Side-chain edits in a minibinder directed at an archease domain-containing protein

A surface that mixes hydrophobic side chains, charged groups and exposed backbone poses a chemical problem: a binder has to cover the greasy parts while compensating the polar groups for the water they lose. The site examined here, on an archease domain-containing protein from Planctomycetota, presented such a mixture across helices and loops.

Target sequence: MAPGFEFFDHTADLGIRVFALDRWALVPAAVEALYAAIGELVPGRDGEAAGFTFVGTAAASLLRDFMAELLVAFETRAIMLTDVSVRVFEDDRLEVGGSFRPVDHDRSVLLREVKAITYHELSLEKTGAGWEARIIIDI

Starting sequence of the 86-residue minibinder: NKLTAEEKKWLVWKLANKVAREFIKEKKENGEIAEDQVDLKGFRIKYEDDGENTIEVVAPKGLPEKFKEELLRILKKNVKELLKRI

Predicted complex (target, then binder):
Amino acid sequence: MAPGFEFFDHTADLGIRVFALDRWALVPAAVEALYAAIGELVPGRDGEAAGFTFVGTAAASLLRDFMAELLVAFETRAIMLTDVSVRVFEDDRLEVGGSFRPVDHDRSVLLREVKAITYHELSLEKTGAGWEARIIIDI
Amino acid sequence: NKLTAEEKKWLVWKLANKVAREFIKEKKENGEIAEDQVDLKGFRIKYEDDGENTIEVVAPKGLPEKFKEELLRILKKNVKELLKRI
Repeated sequence: MAPGFEFFDHTADLGIRVFALDRWALVPAAVEALYAAIGELVPGRDGEAAGFTFVGTAAASLLRDFMAELLVAFETRAIMLTDVSVRVFEDDRLEVGGSFRPVDHDRSVLLREVKAITYHELSLEKTGAGWEARIIIDI
Repeated sequence: NKLTAEEKKWLVWKLANKVAREFIKEKKENGEIAEDQVDLKGFRIKYEDDGENTIEVVAPKGLPEKFKEELLRILKKNVKELLKRI
């Protein structure tokens, strides 16, 4: 099963289901899902190396916290993360790298205003032979 | 203290996309277009900080011509108001 995501309806909000065979593969898929929820975003050419470390007690919260940081970067700095690589994704630690690139305004379109990545009904669970995360975003 | 040209373009771009979404939503709610008639995926906007504050728009797919002119007028008005505040 290739990594991927699906949207699902959640009242006035939007739900994201992310799935993959391995836990670490949920991370790039969640990044893709976030940007897909925002719109059809095209990154520019000039990339700047970026690294992230999150420490906590639950893998689901680490994933949510990473997505929230990307949302803030998008909203305040007009940048998006590409070339996502995961060094560590454990219950207590997430280490991720990538390239921050400017959003290409001329080739991008916004489909939704994503206001927040919530903790509501947040989950990350093993499912049969794979993994699944569920994240509710406030639109 | 002062917004850069890029920060200005970002704010204008975000505002324009919001205005377009709200415009389409209103037309759907008023029954002036069908729920599945217009797709925002075709919408593009380009803003130039060129003294005239030129806005070029590719309208969303399926939007009737009379509404394309209305959308452009509303976009220009909203961008002008934003630029006065920043």

All structures and binding outcomes described here were computed, and none was measured. Each variant was made from, and compared with, the best design at that point, called the parent sequence. Residues belong to the binder unless identified as the target's.

In the starting model, the binder's first helix presented Trp10, Trp13, Lys14, Asn17 and Arg21 to the target. Lys41 and Phe43 in a loop, and Lys46 in the first strand, made further contacts.

1. The Lys18 to Glu variant was predicted to bind more weakly than the parent sequence. Lys18, in the first helix, had only grazed target Glu113, and the variant could not be placed reliably on the target. The edit put a carboxylate near an acidic side chain, so repulsion was a plausible cause even though the original contact was marginal.

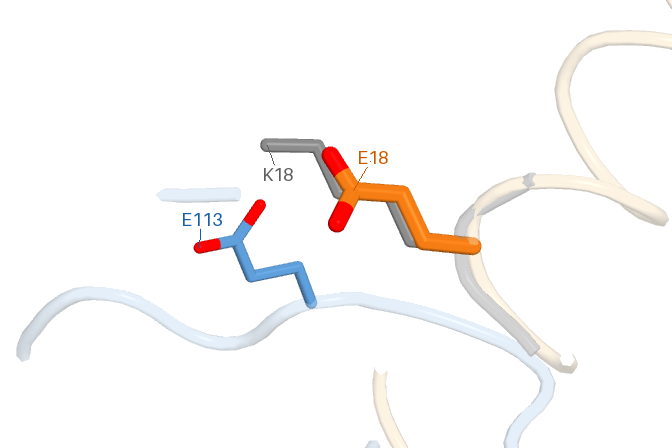
Lys18 to Glu beside target Glu113, with the old side chain in gray, the new one in orange and the target in blue. The close-ups each come from a single predicted structure, whose polar contacts are dashed; the description keeps to bonds found in a majority of the models.

2. The computed outcome of Trp10 to Tyr, Lys14 to Arg and Arg44 to Pro was a large loss of binding. Trp10 had rested against target Phe74, Ala78, Val103 and His105, Lys14 had formed a salt bridge with target Glu75, and Arg44 had skirted target Asp106 and Val109. No dependable complex emerged. A smaller ring, a reshaped cation or a proline within the first strand could each have contributed.

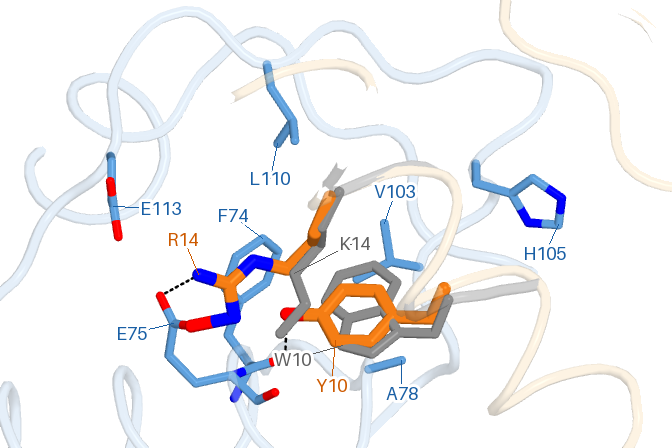
Trp10 to Tyr and Lys14 to Arg, with target residues including Phe74, Glu75, Ala78, Val103 and His105.

3. Arg44 to Leu left predicted binding essentially unchanged. Arginine had lain at the fringe of target Asp106 and Val109, whereas leucine settled against target Arg107. In this background the strand position apparently did not require a positive charge. The edit was not carried forward.

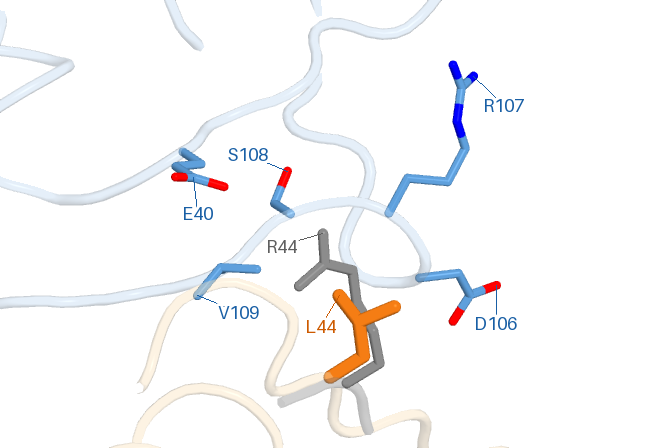
Arg44 to Leu, with target Glu40, Asp106, Arg107, Ser108 and Val109.

4. In this binder, Asn30 to Gly did not appreciably alter modelled binding. Neither residue made a lasting contact with the target from this part of the first helix. Glycine often destabilizes helices, but no such cost was evident in the prediction, and the parent sequence was retained.

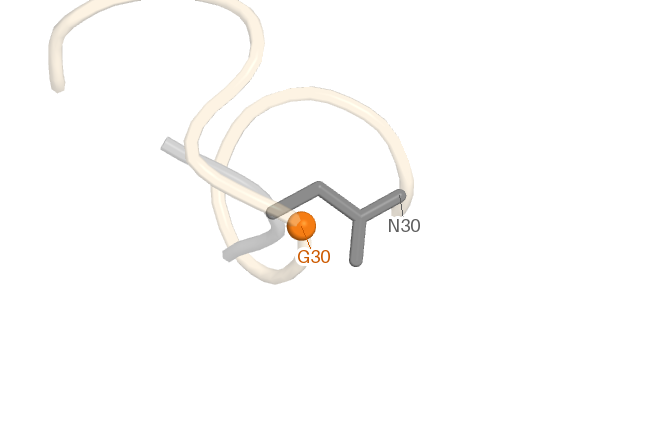
Asn30 to Gly, with no target residue near enough to be drawn.

5. Lys14 to His, Lys41 to Tyr and Lys46 to Tyr rendered the binder far less potent in predicted binding. The three lysines had each met an acidic target residue: Lys14 and Lys41 formed salt bridges with target Glu75 and Glu40, respectively, and Lys46 lay against target Asp106. The variant's position on the target was uncertain. Lost charge complementarity was a reasonable explanation, although the share of each edit was unknown.

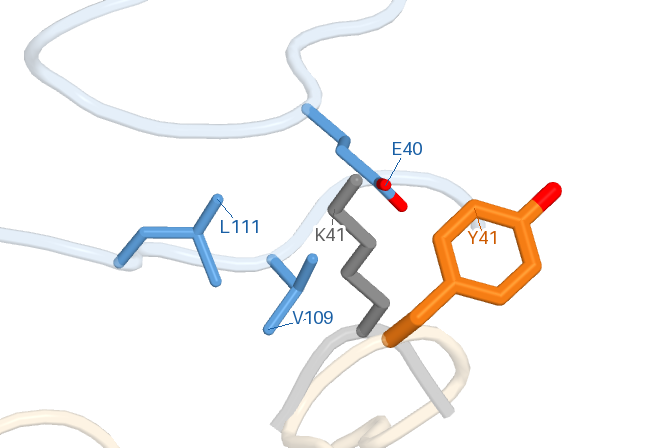
Lys41 to Tyr, with the variant laid onto the earlier design's pose, near target Glu40, Val109 and Leu111.

6. For the Arg21 to Tyr variant, computed binding was weaker than that of the parent sequence. Arg21 had extended from the first helix along target Leu111 and Arg112, and no trustworthy arrangement was found with tyrosine. A long, flexible side chain may have followed this target loop better than a rigid ring could.

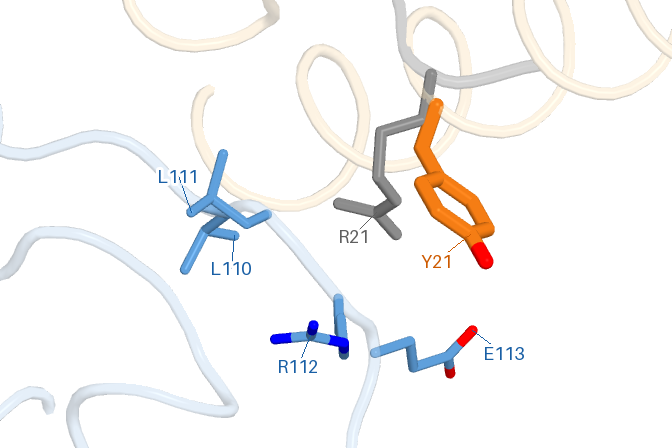
Arg21 to Tyr, with target Leu110, Leu111, Arg112 and Glu113.

7. The outcome of Trp10 to Glu for predicted engagement of the target was a large loss. Besides covering target Phe74, Ala78, Val103 and His105, the tryptophan had hydrogen-bonded to the backbone of target Glu75. The variant had no well-defined binding mode. Glutamate offers neither a broad nonpolar face nor a side-chain hydrogen-bond donor, and burying its charge in this patch would probably have been costly.

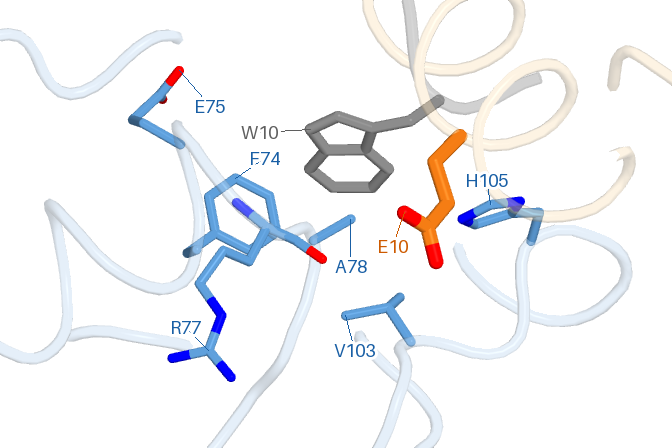
Trp10 to Glu, with target Phe74, Glu75, Arg77, Ala78, Val103 and His105.

8. Lys14 to Glu greatly weakened predicted binding. Lys14 had held target Glu75 through both a salt bridge and a hydrogen bond to its backbone, and the variant could not be positioned with confidence. This single edit showed that the position mattered in its own right, most likely because an attractive charge pair had become a repulsive one.

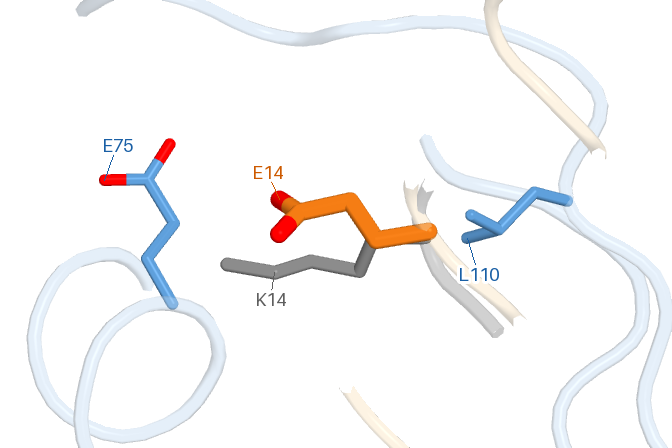
Lys14 to Glu, with target Glu75 and Leu110.

9. In this binder, Asn17 to Arg, Lys41 to His and Arg44 to Phe sharply reduced modelled binding. Asn17 had touched target Leu110 and hydrogen-bonded to its backbone, Lys41 had paired with target Glu40, and Arg44 had been peripheral. The new contacts could not be established. Crowding at position 17 and loss of the lysine's charge were both possible causes.

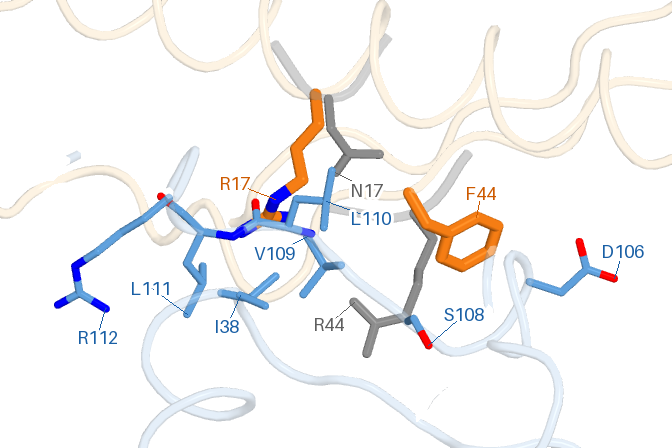
Asn17 to Arg and Arg44 to Phe, with the variant laid onto the earlier design's pose, near target residues including Asp106, Ser108, Val109 and Leu110.

10. Asn17 to Leu, Leu40 to Ser and Lys46 to Glu were predicted to render the binder much less potent. No reliable geometry was obtained, so any explanation rested on the old contacts. Leucine could not reproduce a side-chain hydrogen bond to the backbone of target Leu110, serine removed nonpolar bulk near target Val109 and Leu111, and glutamate brought a like charge toward target Asp106. These effects were not separable.

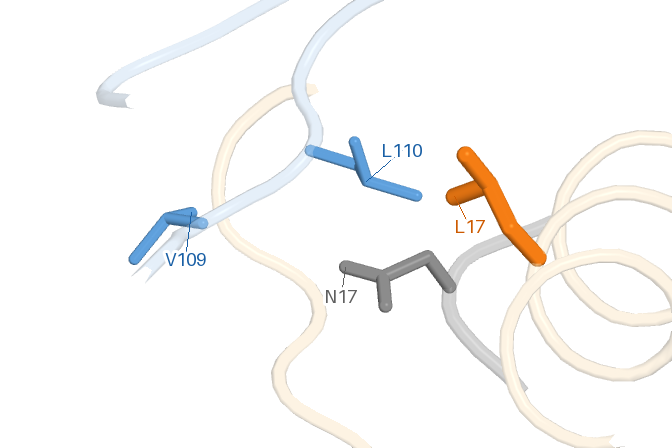
Asn17 to Leu, with target Val109 and Leu110.

11. The Asn17 to His variant was predicted to bind far more strongly than the parent sequence. Histidine gave up the hydrogen bond to the backbone of target Leu110, but lay against target Val109 as well as Leu110. A compact, partly polar ring may have covered this hydrophobic stretch well enough to outweigh the lost bond. This variant became the parent sequence.

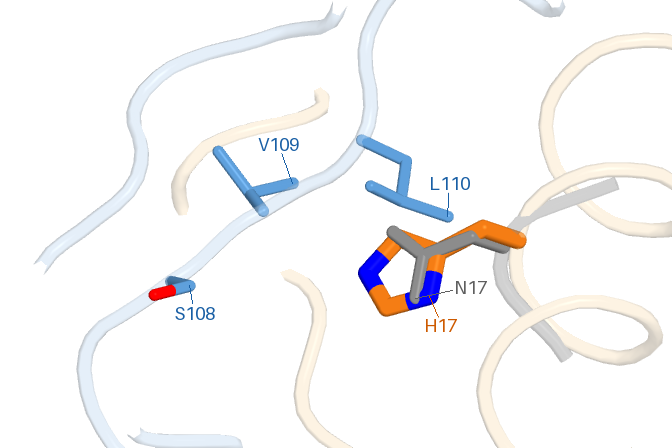
Asn17 to His, with target Ser108, Val109 and Leu110.

12. The computed outcome of Ala5 to Ser, Leu40 to Tyr and Lys46 to Arg was a large improvement in binding. Position 5 had no persistent target contact before or after. Tyr40 leaned on target Val109 where leucine had met target Leu111, and Arg46 turned a glancing contact with target Asp106 into a salt bridge. Elsewhere, Arg21 gained hydrogen bonds to the backbone of target Leu110 and Leu111, Arg44 moved its hydrogen bond from the backbone of target Asp106 to that of target Arg107, and Trp13 lost contact with target Val109. The gain may have reflected this wider readjustment, and all three edits entered the parent sequence.

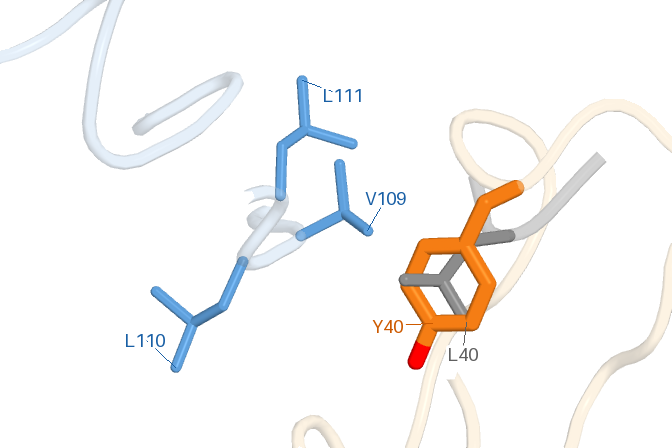
Leu40 to Tyr, with target Val109, Leu110 and Leu111.

13. Lys9 to His, His17 to Phe and Arg44 to Gln greatly weakened modelled binding. His9 gained packing and a hydrogen bond with target His105, and Phe17 kept the contacts with target Val109 and Leu110. Gln44, however, only brushed target Asp106, whereas arginine had lain along target Arg107, Ser108 and Val109 and bonded to the backbone there. Lys41 also lost packing against target Glu40 and Leu111. The added contacts evidently did not compensate, although no single edit could be blamed.

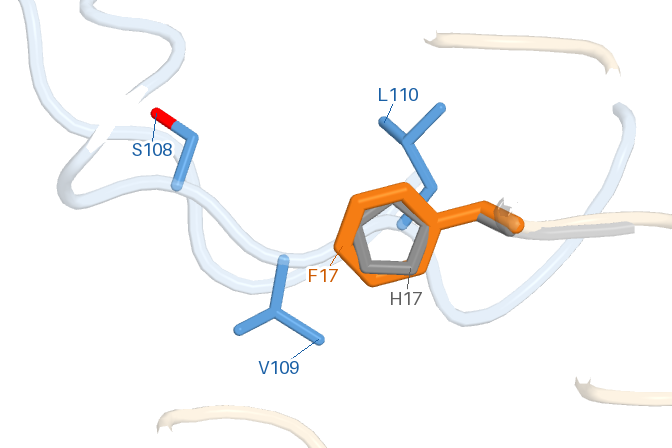
His17 to Phe, with target Ser108, Val109 and Leu110.

14. In this binder, Trp10 to His, His17 to Tyr and Arg44 to Asn severely reduced predicted binding. His10 gained a hydrogen bond to target His105 but no longer reached target Val103 or the backbone of target Glu75. Tyr17 kept the packing at its position and bonded to the backbone of target Ser108, while Asn44 scarcely reached the target. Arg21, Tyr40 and Lys41 each lost some packing. New hydrogen bonds apparently did not offset the reduced coverage.

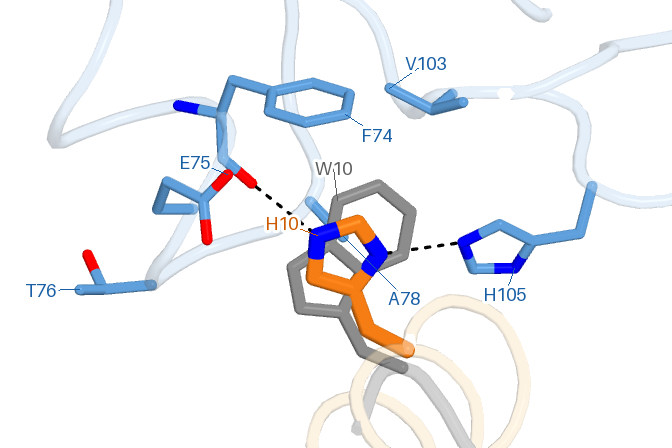
Trp10 to His, with target Phe74, Glu75, Thr76, Ala78, Val103 and His105.

15. Lys41 to Met rendered the binder less potent in computed binding. Methionine kept contact with target Glu40 and Leu111 and added target Val109, but could not form the salt bridge with target Glu40. Trp13 and Tyr40 gained nonpolar contacts, while Arg44 left target Arg107 and Val109 for the backbone of target Asp106. Extra hydrophobic contact seemed a poor exchange for the charge pair and the earlier placement of Arg44.

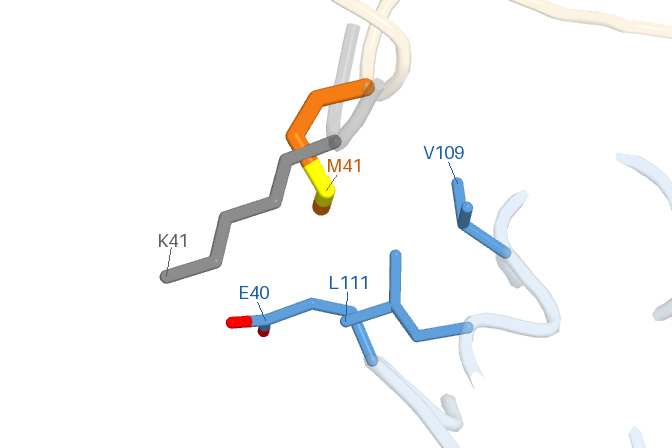
Lys41 to Met, with target Glu40, Val109 and Leu111.

16. The variant combining Lys18 to Glu, Phe43 to Arg and Arg46 to Lys was predicted to bind far more weakly than the parent sequence. In that parent, Lys18 and Arg46 formed salt bridges with target Glu113 and Asp106, respectively, and Phe43 lightly touched target Val109. The variant's modelled complex was too uncertain to interpret. The result agreed with the repulsion proposed for variant 1, although the other edits may have added to it.

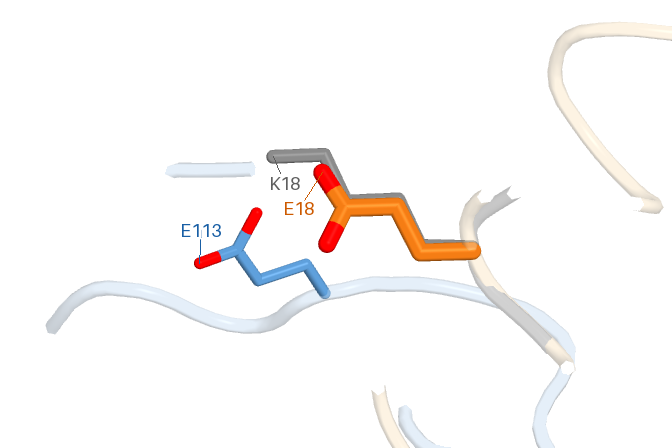
Lys18 to Glu, with target Glu113.

17. The outcome of Arg46 to Lys alone was a loss in predicted engagement. Lysine kept the charge but made only a passing contact with target Asp106, and Arg44 again withdrew from target Arg107 and Val109. This reversal isolated one edit of variant 12 and suggested that arginine's longer reach and broad guanidinium group had contributed to that gain.

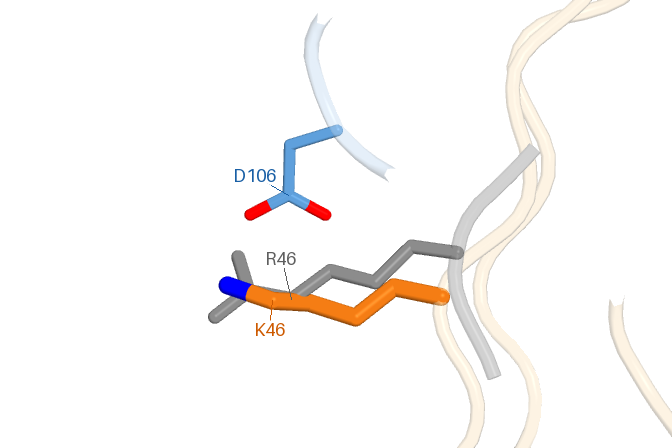
Arg46 to Lys, with target Asp106.

18. Lys41 to Arg weakened predicted binding. The salt bridge with target Glu40 survived, but this position no longer touched target Leu111. His17 gained a hydrogen bond to the backbone of target Leu110 and Tyr40 reached target Leu111, whereas Arg21 and Arg44 lost their bonds to the backbone of target Leu111 and Arg107, respectively. Together with variant 15, this suggested that both the charge and the slender shape of lysine mattered here.

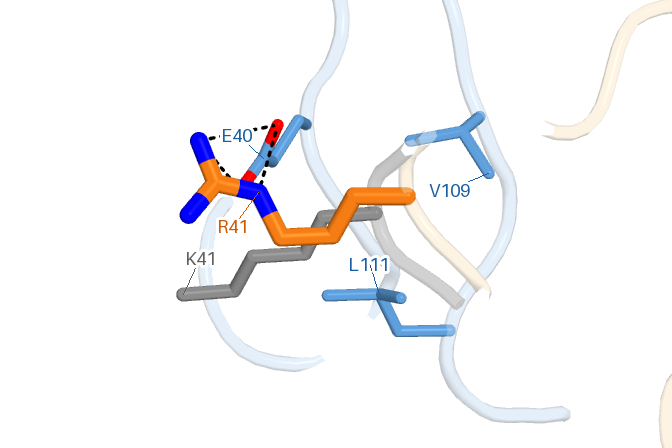
Lys41 to Arg, with target Glu40, Val109 and Leu111.

19. In this binder, Lys9 to Asn reduced computed binding. Both side chains merely grazed target His105, so the local contacts did not explain the result. His17, Arg21, Tyr40 and Arg44 shifted as in variant 18, which pointed to an indirect effect, perhaps from the lost charge or asparagine's lower preference for helices.

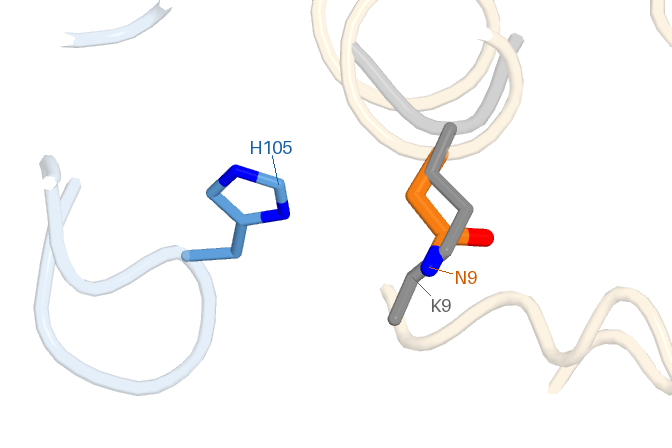
Lys9 to Asn, with target His105.

The best design overall was variant 12, which carried Ala5 to Ser, Asn17 to His, Leu40 to Tyr and Lys46 to Arg. It was predicted to bind far better than the starting design, and its interface was modelled with confidence.

Final sequence: NKLTSEEKKWLVWKLAHKVAREFIKEKKENGEIAEDQVDYKGFRIRYEDDGENTIEVVAPKGLPEKFKEELLRILKKNVKELLKRI

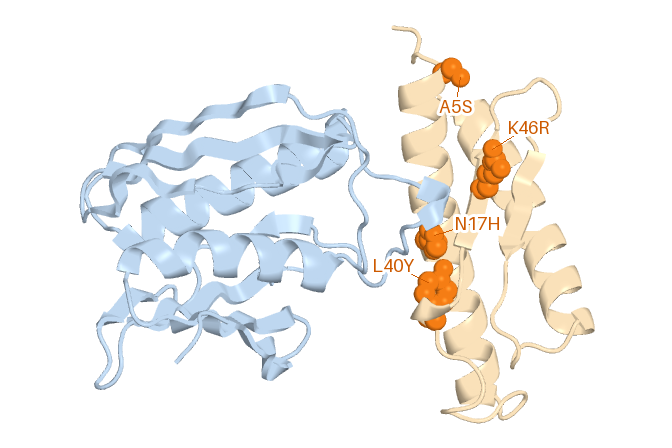
The whole final complex, with the target in pale blue, the binder in pale orange and the side chains that differ from the start as orange spheres.

Against this target, the predictions favored a helix bearing a large aromatic side chain, Trp10, on the patch formed by target Phe74, Ala78, Val103 and His105. Trp13, which was never edited, lay against target His105, Ser108 and Leu110. Further along, they favored histidine at position 17 over target Val109 and Leu110, and a flexible Arg21 bonded to the adjoining target backbone. Larger rings at position 17 were tested only alongside other edits, and the contribution of Tyr40 against target Val109 was likewise never isolated.

Around this core, the predictions favored cations matched to the target's acids: Lys14 with target Glu75, Lys18 with target Glu113, Lys41 with target Glu40 and Arg46 with target Asp106. Lysine was preferred at position 41 and arginine at position 46, so charge alone was not enough. Arg44 was replaceable by leucine in the starting design, but loss of its later contact with target Arg107 repeatedly accompanied weaker predicted binding. The changes to avoid, on these predictions, were acidic residues at positions 10, 14 and 18, tyrosine at 21, asparagine at 9, and trading the salt bridge at 41 for nonpolar contact. Smaller rings at position 10 were also disfavored in the combinations tried.